# Shaping an antibody against a helix end on ribosomal protein uL23

Where a helix ends and turns into a loop, backbone groups lose their regular hydrogen-bond partners. A binder covering such a surface has to compensate for the water it displaces, while accommodating the charged side chains nearby. That is the problem posed by this site on large ribosomal subunit protein uL23 from Candidatus Sungbacteria.

Target sequence: MVLGVLISPHVTEKATLSNSMNTYVFKVAKTANKLEVKKAIEGKYGVNVRRVNMLNTKPRQVRLGRTTGVVPGYKKAMVTLIHGEKIEGAV

Starting antibody Fv: VH: EVQLVESGGGLVQPGGSLRLSCAASGFTVYNYWMHWVRKAPGKGLEWVARIYADNNNTRYADSVKGRFTISADTSKNTAYLQMNSLRAEDTAVYYCSRTSDGNPHALGYWGQGTLVTVSS VL: DIQMTQSPSSLSASVGDRVTITCRASQDTEYQVAWYQEKPGKAPKLLIYSTDILDSGVPSRFSGSRSGTDFTLTISSLQPEDFATYYCQQSPRGLFTFGQGTKVEIK

Folding the sequences together gives this model.
């Protein structure tokens, strides 16, 4: 199985709306590509994936007192399932 | 190399029960979808059930739902099919199968099959 | 639900013929198809997955294709060992569905 491609489901306000459109959001490894994510989701959940869209979030600078720090970005995958497919267990 | 060996088939009366085993080697049952597929005399292939042992996710064909239970024992690397309330139409060769590497929508590995005969 | 209708139910052909088997989905969907070969007394063997990808060790005379809701298995030059029954399969929502089979008989 693909090691470490899927880090976690990502539940946000946008992710909730995407579930009504049969799209699920996952935090994935920075090195992951669409095909690896598709294989990992299909293998783990036994569902048919229509498409995967990838998005990198940008690092953000934050203030930590008198210094600045960086919150690293991460990669997320928007996984759209074929109509009628579901990931059970409230991703 | 990947191998699947079914056992537990035999002759059973209608209404009886039988438990099939599928001993796996060359991979860990925990990490793959395991399936049962049957072929009745004079008929085509019919999918029966599947399980993903990691999360105990199961699915059943409507024809067996409520009567058959698929399970897996990862410590023995074995999948099982418990068949209850057997009927004559359940007579078939039962195959254990595992999904292909990298494609969970195709059955790339098959056992030799075990015959179940339900007859008075 | 999605049904797979396979045609023909049987056919007879000579060694060297081109053989075409069609599997029709009841709805125009995005599901892929797998094809299997079954010989008497033996377990089914996966030939093609994802509609057109040959499984390892499968001779190149086998090919798969799709046009709309029609999926096709083609044997470009039938060999004596290709006498068998062929099945198409989809897995909508994790429920595996086989076509009813096509028996290929060699004259």
């Amino acid at each position: 199985m693909v090691l470490g491609v899927l880090i976690s489901p990502h539940v946000t306000e946008k992710a909730t709306l995407s579930n009504s459109m049969n799209t699920y959001v996952f935090k994935v490894a920075k090195t992951a590509n669409k095909l690896e994510v598709k294989k990992a989701i299909e293998g783990k959940y036994g569902v048919n994936v229509r498409r995967v869209n990838m998005l990198n979030t940008k690092p953000r600078q934050v203030r930590l007192g008198r210094t600045t720090g960086v919150v690293p970005g991460y990669k997320k995958a928007m996984v759209t399932l074929i109509h009628g497919e579901k990931i059970e267990g409230a991703v | 190399e990947v191998q699947l060996v079914e056992s537990g088939g035999g002759l059973v009366q209608p209404g009886g029960s039988l438990r099939l085993s599928c001993a796996a080697s060359g991979f860990t049952v925990y990490n793959y979808w395991m399936h049962w597929v049957r072929k009745a005399p004079g008929k085509g292939l019919e999918w029966v059930a599947r399980i993903y042992a990691d999360n105990n996710n199961t699915r059943y064909a409507d024809s067996v739902k409520g009567r058959f239970t698929i399970s897996a024992d990862t410590s023995k690397n074995t999948a099982y099919l418990q068949m209850n309330s057997l009927r004559a139409e359940d007579t078939a060769v039962y195959y254990c199968s595992r999904t292909s590497d990298g494609n969970p929508h195709a059955l790339g590995y098959w056992g030799q099959g075990t015959l179940v005969t339900v007859s008075s | 639900d999605i049904q797979m209708t396979q045609s023909p139910s049987s056919l007879s052909a000579s060694v060297g013929d081109r053989v075409t088997i069609t599997c029709r989905a009841s709805q125009d969907t995005e599901y892929q198809v797998a094809w299997y070969q079954e010989k008497p007394g033996k377990a089914p063997k996966l030939l093609i997955y994802s509609t057109d990808i040959l499984d390892s060790g499968v001779p190149s005379r086998f090919s798969g294709s799709r046009s709309g809701t029609d999926f096709t298995l083609t044997i470009s030059s039938l060999q004596p060992e290709d006498f068998a029954t062929y099945y198409c399969q989809q897995s909508p929502r994790g429920l595996f569905t086989f076509g009813q089979g096509t028996k290929v008989e060699i004259k």

HC and LC mark the antibody's heavy and light chains, each numbered sequentially rather than by an antibody scheme. All structures and binding changes here are computed predictions, not measurements.

At the start, HC Trp33, Arg50, Pro104 and His105 cover the helix end and the following loop, from target Glu42 to Asn48. LC Tyr31 lies across target Asn48, Ile82 and Glu85, flanked by LC Glu30, Ser91 and Arg93. Each design is compared with the parent sequence, meaning the best one so far.

## 1. HC Pro104

Relative to the parent sequence, serine in place of HC Pro104 makes the predicted interaction neither stronger nor weaker. The CDR-H3 proline rests against target Glu42 and Gly43. Serine instead hydrogen-bonds to the Glu42 backbone, and HC His105 gains packing against target Val47. The exchange appears roughly even, and proline stays.

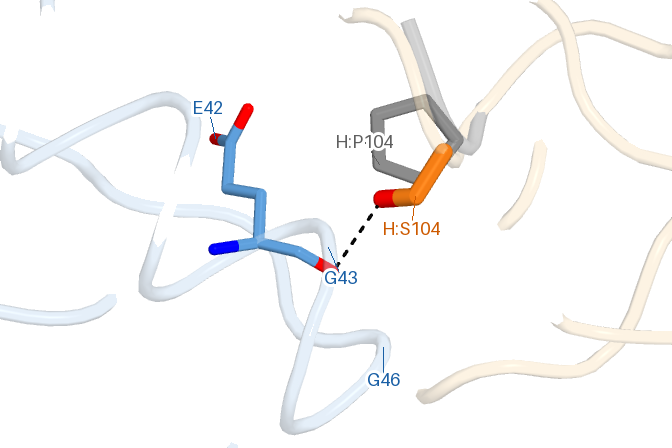
Serine (orange) in place of HC Pro104 (gray), with target Glu42, Gly43 and Gly46 in blue. The close-ups each come from a single predicted structure, whose polar contacts are dashed; the discussion ignores those that don't recur across predictions.

## 2. HC Tyr52 and LC Gly94

With phenylalanine in place of HC Tyr52 and tyrosine in place of LC Gly94, predicted affinity goes down. HC Tyr52 only grazes target Gly43 and Lys44, as LC Gly94 does target Gly46. Such light contacts do not explain the loss, and the variant cannot be placed reliably. Neither replacement is kept.

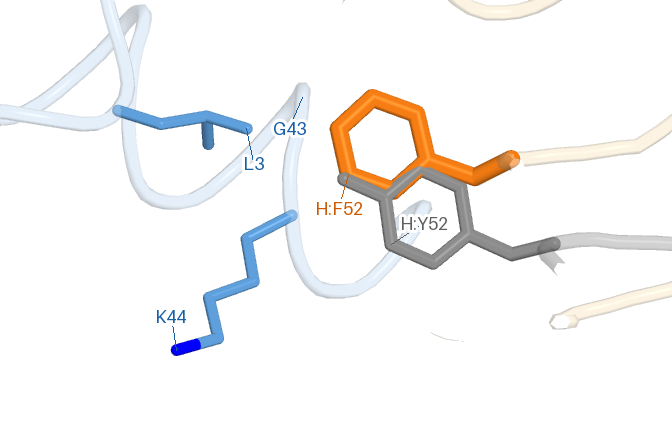
Phenylalanine in place of HC Tyr52, with target Leu3, Gly43 and Lys44.

## 3. LC Tyr31

Glutamine in place of LC Tyr31 greatly weakens predicted affinity. The CDR-L1 tyrosine lies against target Asn48, Ile82 and Glu85 and hydrogen-bonds to Glu85. The variant's geometry is uncertain, but glutamine, although able to hydrogen-bond, probably cannot replace the broad face of the ring. Tyrosine stays.

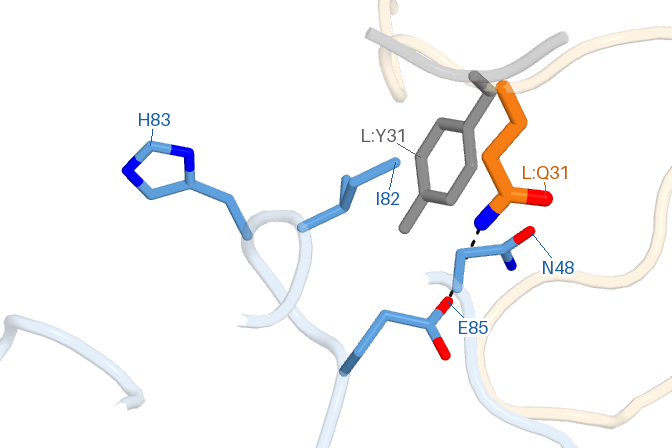
Glutamine in place of LC Tyr31, with target Asn48, Ile82, His83 and Glu85.

## 4. HC Trp33 and LC Gly94

With methionine in place of HC Trp33 and glutamine in place of LC Gly94, modelled binding falls far behind that of the parent sequence. The indole covers target Tyr45 and Gly46 and hydrogen-bonds to the Gly43 backbone, while the glycine just brushes Gly46. No dependable arrangement emerges for the variant. Losing the ring or the glycine's backbone freedom could be responsible, and both replacements are dropped.

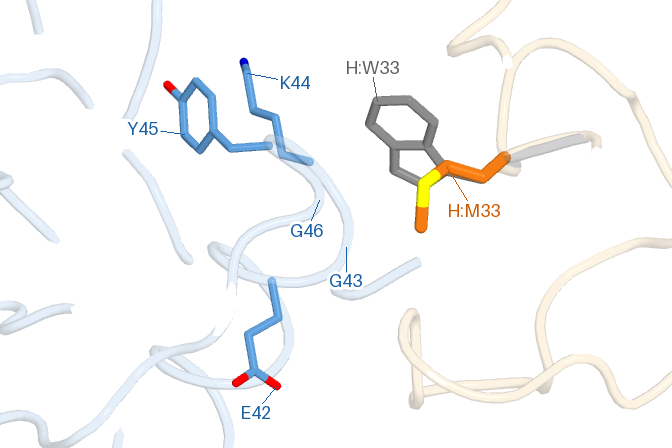
Methionine in place of HC Trp33, overlaid on the earlier design's pose, with target Glu42 through Gly46.

## 5. HC Trp33, HC Gly102 and LC Tyr31

Proline in place of HC Trp33, asparagine in place of HC Gly102 and asparagine in place of LC Tyr31 make the predicted interaction much weaker. Rings that cover the target's helix end and its Ile82 loop disappear together, along with a glycine that skims target Lys39. The rings are the likelier loss, though the variant has no trustworthy pose to confirm it. The parent sequence stands.

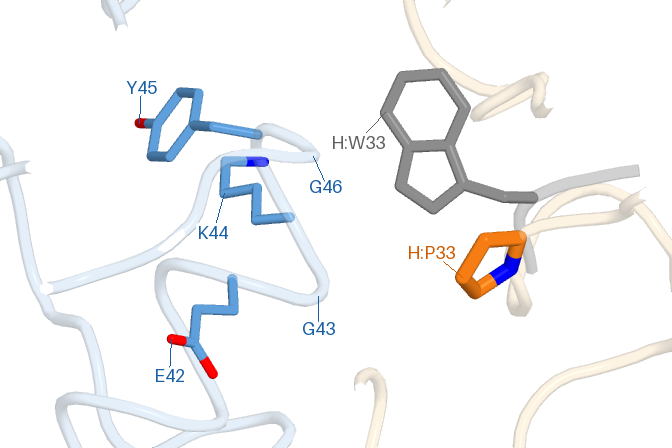
Proline in place of HC Trp33, with target Glu42 through Gly46.

## 6. HC Trp33, HC Thr58 and LC Gln32

With phenylalanine in place of HC Trp33, isoleucine in place of HC Thr58 and proline in place of LC Gln32, predicted affinity goes up. Phenylalanine gives up the hydrogen bond to target Gly43 but still covers Tyr45 and Gly46. Meanwhile, HC Asn55 and Asn57 gain hydrogen bonds to the backbones of target Lys44 and Tyr45, respectively.

HC position 58 makes no steady contact before or after, and the new LC proline only just reaches target Asn48. A smaller ring may let CDR-H2 settle closer, but no replacement can be credited alone. All three carry forward.

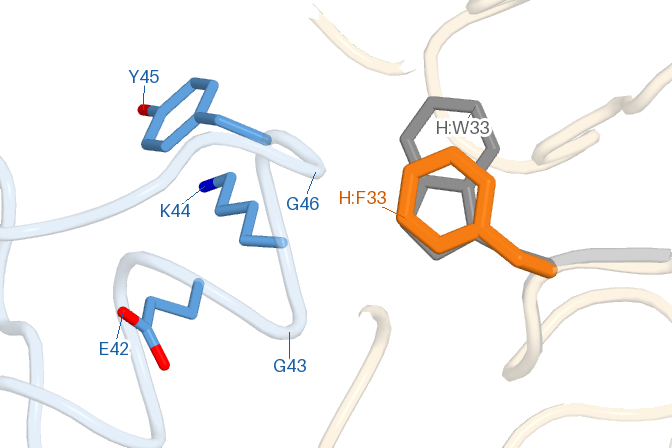
Phenylalanine in place of HC Trp33, with target Glu42 through Gly46.

## 7. HC Arg50 and HC Asn57

Lysine in place of HC Arg50, together with tryptophan in place of HC Asn57, sharply weakens computed affinity. The arginine hydrogen-bonds to the backbone of target Gly46, and the asparagine to that of Tyr45. Lysine keeps the charge without the guanidinium geometry, and tryptophan is far bulkier than an amide. Either could matter, since the variant's placement is unresolved, and neither is kept.

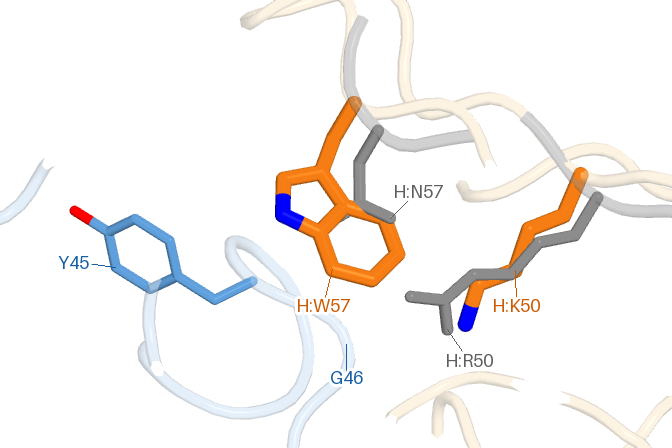
Lysine in place of HC Arg50 and tryptophan in place of HC Asn57, with target Tyr45 and Gly46.

## 8. HC Pro104

With isoleucine in place of HC Pro104, predicted binding trails that of the parent sequence. Proline fits against target Glu42 and Gly43, whereas isoleucine yields no reliable complex. Since serine is tolerated in design 1, branched bulk beside the helix seems a likelier problem than loss of the ring. Proline remains.

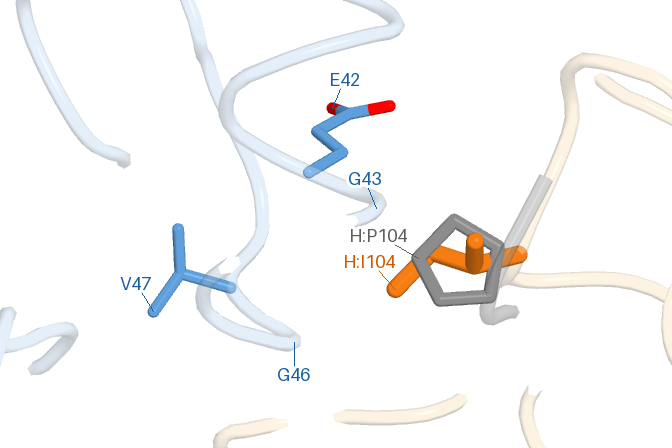
Isoleucine in place of HC Pro104, with target Glu42, Gly43, Gly46 and Val47.

## 9. HC Pro104 and HC His105

Tyrosine in place of HC Pro104 and threonine in place of HC His105 make the modelled interaction far weaker. Beside the proline's helix contact, histidine hydrogen-bonds to target Glu42, Asn48 and the Val47 backbone. Tyrosine may crowd the helix, or threonine may fall short of these partners, but the new contacts cannot be read with confidence. Both are discarded.

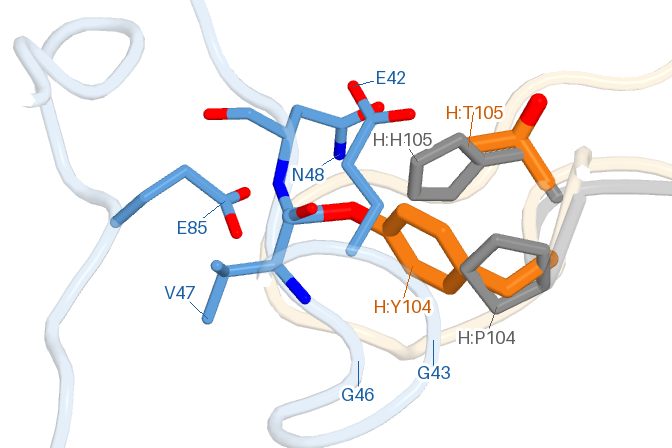
Tyrosine in place of HC Pro104 and threonine in place of HC His105, with target Glu42, Gly43, Val47 and Asn48.

## 10. LC Tyr31

With aspartate in place of LC Tyr31, predicted affinity drops steeply. The variant has no well-defined pose, but aspartate removes the ring lying on target Ile82 and would bring negative charge near Glu85. Neutral glutamine also fares badly, so lost packing is the more plausible common cause. Tyrosine is retained.

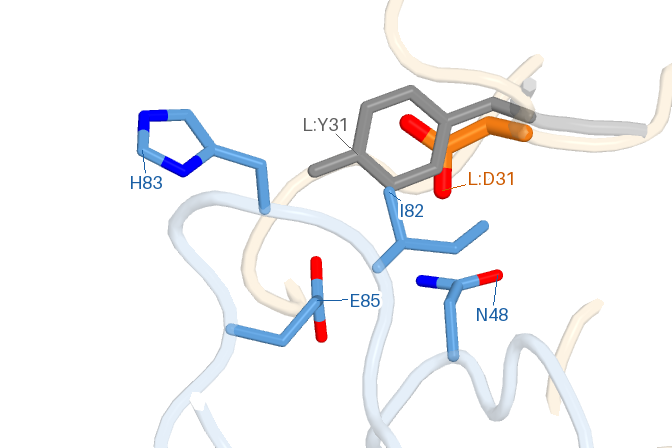
Aspartate in place of LC Tyr31, overlaid on the earlier design's pose, with target Asn48, Ile82, His83 and Glu85.

## 11. HC Asn57, HC Pro104 and LC Tyr31

Glutamine in place of HC Asn57, with leucine in place of both HC Pro104 and LC Tyr31, greatly weakens expected affinity. The original residues engage the target's Tyr45 backbone, helix surface and Ile82 loop, respectively, and their successors cannot be located reliably. The loss fits earlier results at HC 104 and LC 31 without isolating either. None is kept.

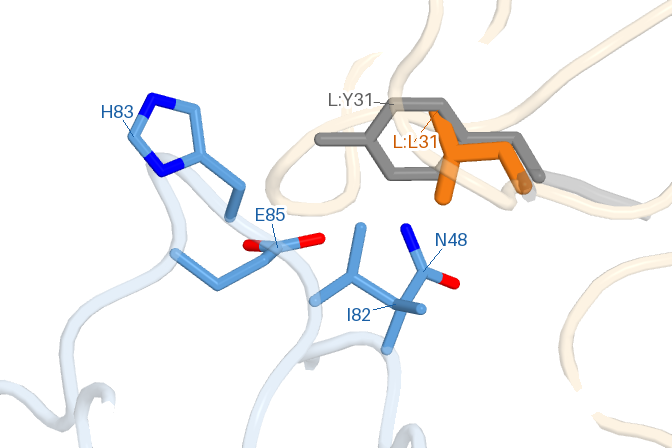
Leucine in place of LC Tyr31, with target Asn48, Ile82, His83 and Glu85.

## 12. HC Tyr52 and HC Asp54

With asparagine in place of HC Tyr52 and glutamate in place of HC Asp54, predicted binding surpasses that of the parent sequence. Where tyrosine leans on target Lys44, asparagine hydrogen-bonds to its backbone. Aspartate has no steady contact, but glutamate, a methylene longer, forms a salt bridge with the same lysine. Engaging both backbone and charge plausibly explains the gain, and the pair carries forward.

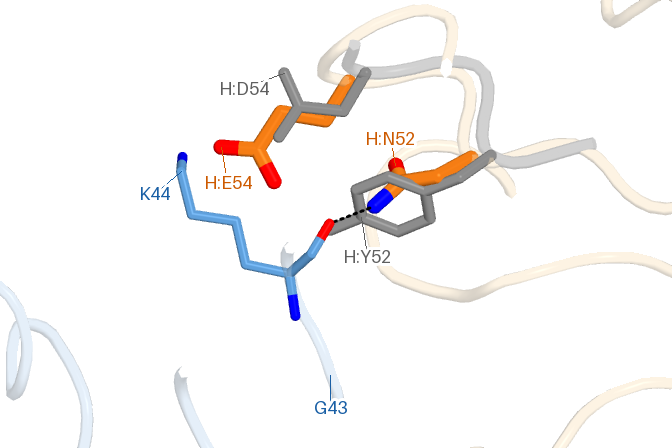
Asparagine in place of HC Tyr52 and glutamate in place of HC Asp54, with target Gly43 and Lys44.

## 13. HC Phe33, HC Asn57 and HC Gly102

Tyrosine in place of HC Phe33, glutamine in place of HC Asn57 and threonine in place of HC Gly102 make the predicted interaction weaker. Tyrosine adds a hydrogen bond to the target Gly46 backbone but loses packing against Lys44 and Tyr45. Glutamine forfeits the Tyr45 backbone bond and merely brushes Lys44, while threonine, like glycine, skims target Lys39. A looser hold on the helix end is the likely cost, and the parent sequence stands.

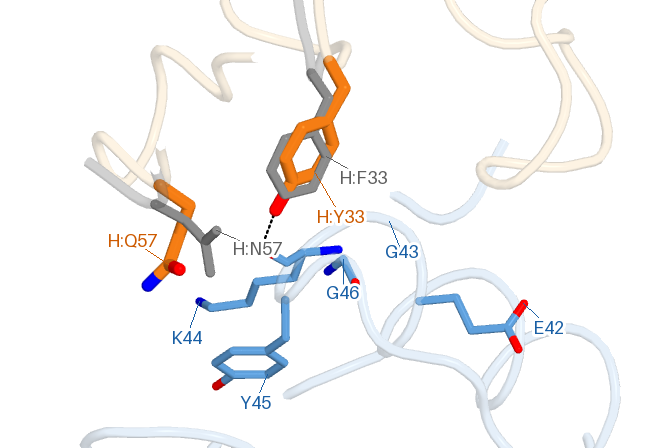
Tyrosine in place of HC Phe33 and glutamine in place of HC Asn57, with target Glu42 through Gly46.

## 14. HC His105

With phenylalanine in place of HC His105, computed affinity holds about steady. Histidine's hydrogen bonds vanish, but the new ring keeps the packing against target Glu42, Val47 and Asn48 and extends it to Gly46. Broader contact and easier desolvation may offset the lost bonds. The replacement is not adopted.

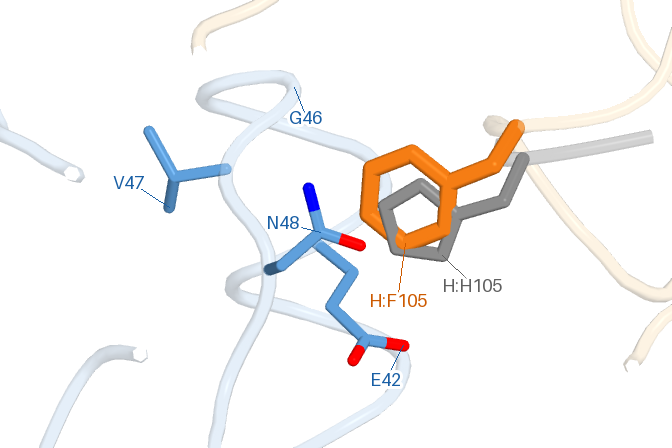
Phenylalanine in place of HC His105, with target Glu42, Gly46, Val47 and Asn48.

## 15. HC Asn55, HC Gly102 and LC Arg93

Tyrosine in place of HC Asn55, tryptophan in place of HC Gly102 and serine in place of LC Arg93 weaken predicted affinity. Tyrosine trades the backbone bond at target Lys44 for packing, and tryptophan engages Lys39 no more than glycine does. Serine keeps the main-chain bond to target Glu85 and adds one from its hydroxyl, but loses arginine's contact with Gly84. The contacts single out no cause, and all three are dropped.

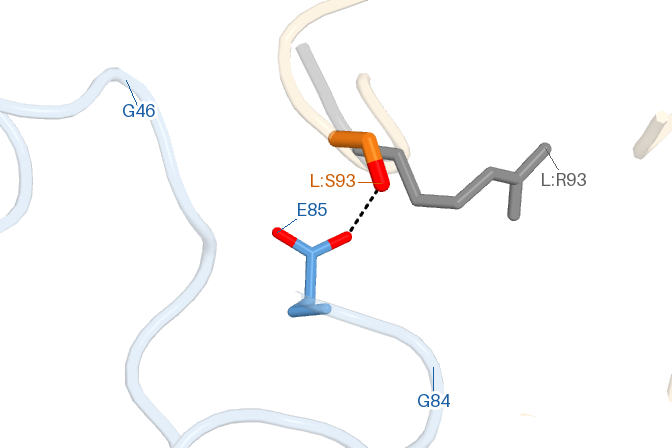
Serine in place of LC Arg93, with target Gly46, Gly84 and Glu85.

## 16. HC His105

With asparagine in place of HC His105, modelled binding exceeds that of the parent sequence. The amide preserves the hydrogen bonds to target Asn48 and the Val47 backbone, shedding the ring's packing and the bond to Glu42. Elsewhere, HC Asn31 now meets target Leu3, HC Tyr32 hydrogen-bonds to the target Met1 backbone, and HC Phe33 reaches target Gly43. A compact residue that still satisfies the loop may allow CDR-H1 to seat more closely. Asparagine carries forward.

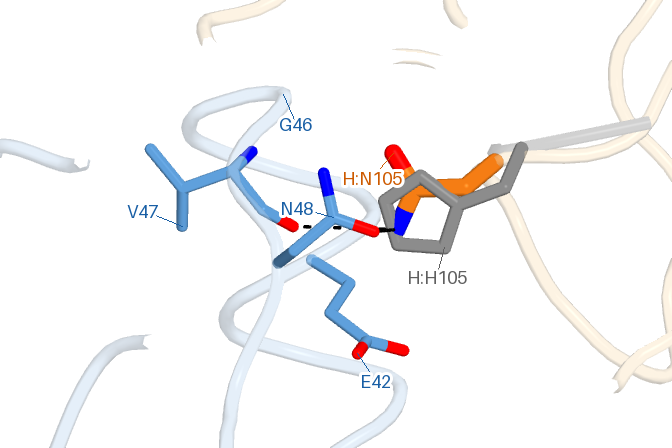
Asparagine in place of HC His105, with target Glu42, Gly46, Val47 and Asn48.

## 17. HC Asn55

Glutamate in place of HC Asn55 leaves the predicted interaction about as strong as before. It exchanges a hydrogen bond to the target Lys44 backbone for packing and a salt bridge with that lysine. However, HC Glu54 and Asn52 lose their own bonds to it, and HC Asn31 loses its packing against target Leu3. The new bridge seems to displace the old one, and asparagine stays.

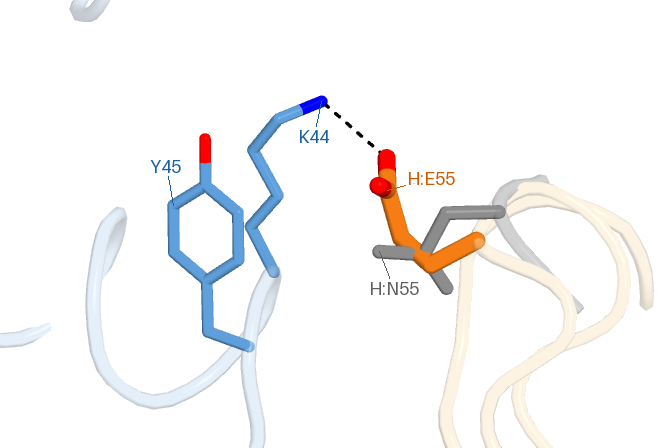
Glutamate in place of HC Asn55, with target Lys44 and Tyr45.

## The resulting antibody

The best sequence is design 16: VH: EVQLVESGGGLVQPGGSLRLSCAASGFTVYNYFMHWVRKAPGKGLEWVARINAENNNIRYADSVKGRFTISADTSKNTAYLQMNSLRAEDTAVYYCSRTSDGNPNALGYWGQGTLVTVSS VL: DIQMTQSPSSLSASVGDRVTITCRASQDTEYPVAWYQEKPGKAPKLLIYSTDILDSGVPSRFSGSRSGTDFTLTISSLQPEDFATYYCQQSPRGLFTFGQGTKVEIK

It differs from the start by HC Phe33, Asn52, Glu54, Ile58 and Asn105, and LC Pro32. Its predicted binding is far stronger than the starting antibody's, and its interface is modelled with moderate confidence.

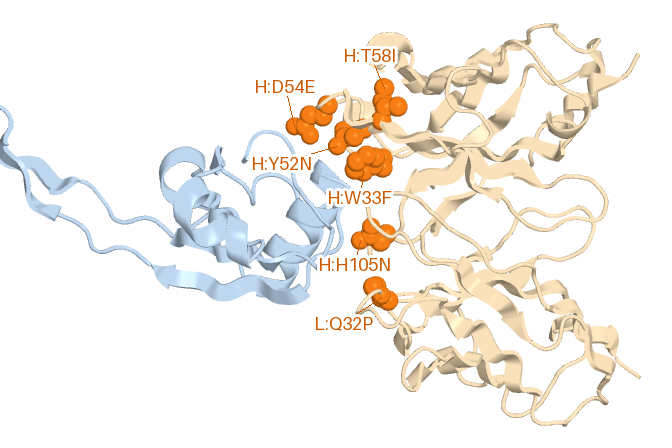
The final complex, with the target pale blue, the antibody pale orange and side chains that differ from the start as orange spheres.

## What this target wants from a binder

The predictions favor aromatic packing surrounded by well-placed polar groups. LC Tyr31 spans target Asn48, Ile82 and Glu85, and every design replacing it fares far worse. HC Phe33 covers the helix end, though this position is only ever varied alongside others.

Around these rings, the favored design meets the target backbone from Lys44 to Val47 with HC Arg50 and asparagines at HC 52, 55, 57 and 105. HC 105 also tolerates phenylalanine, but the short amide does better. Salt bridges join HC Glu54 to target Lys44 and LC Glu30 to target Arg50, while HC 104 suits a small residue such as proline or serine.

The predictions argue against bulk at HC 104 and against trading the LC 31 ring for a smaller polar group. Less directly, the combined replacements caution against removing the HC 33 ring or enlarging HC Asn55 and Asn57. A further acid beside target Lys44 brings no predicted gain, apparently because it competes for a partner that is already engaged.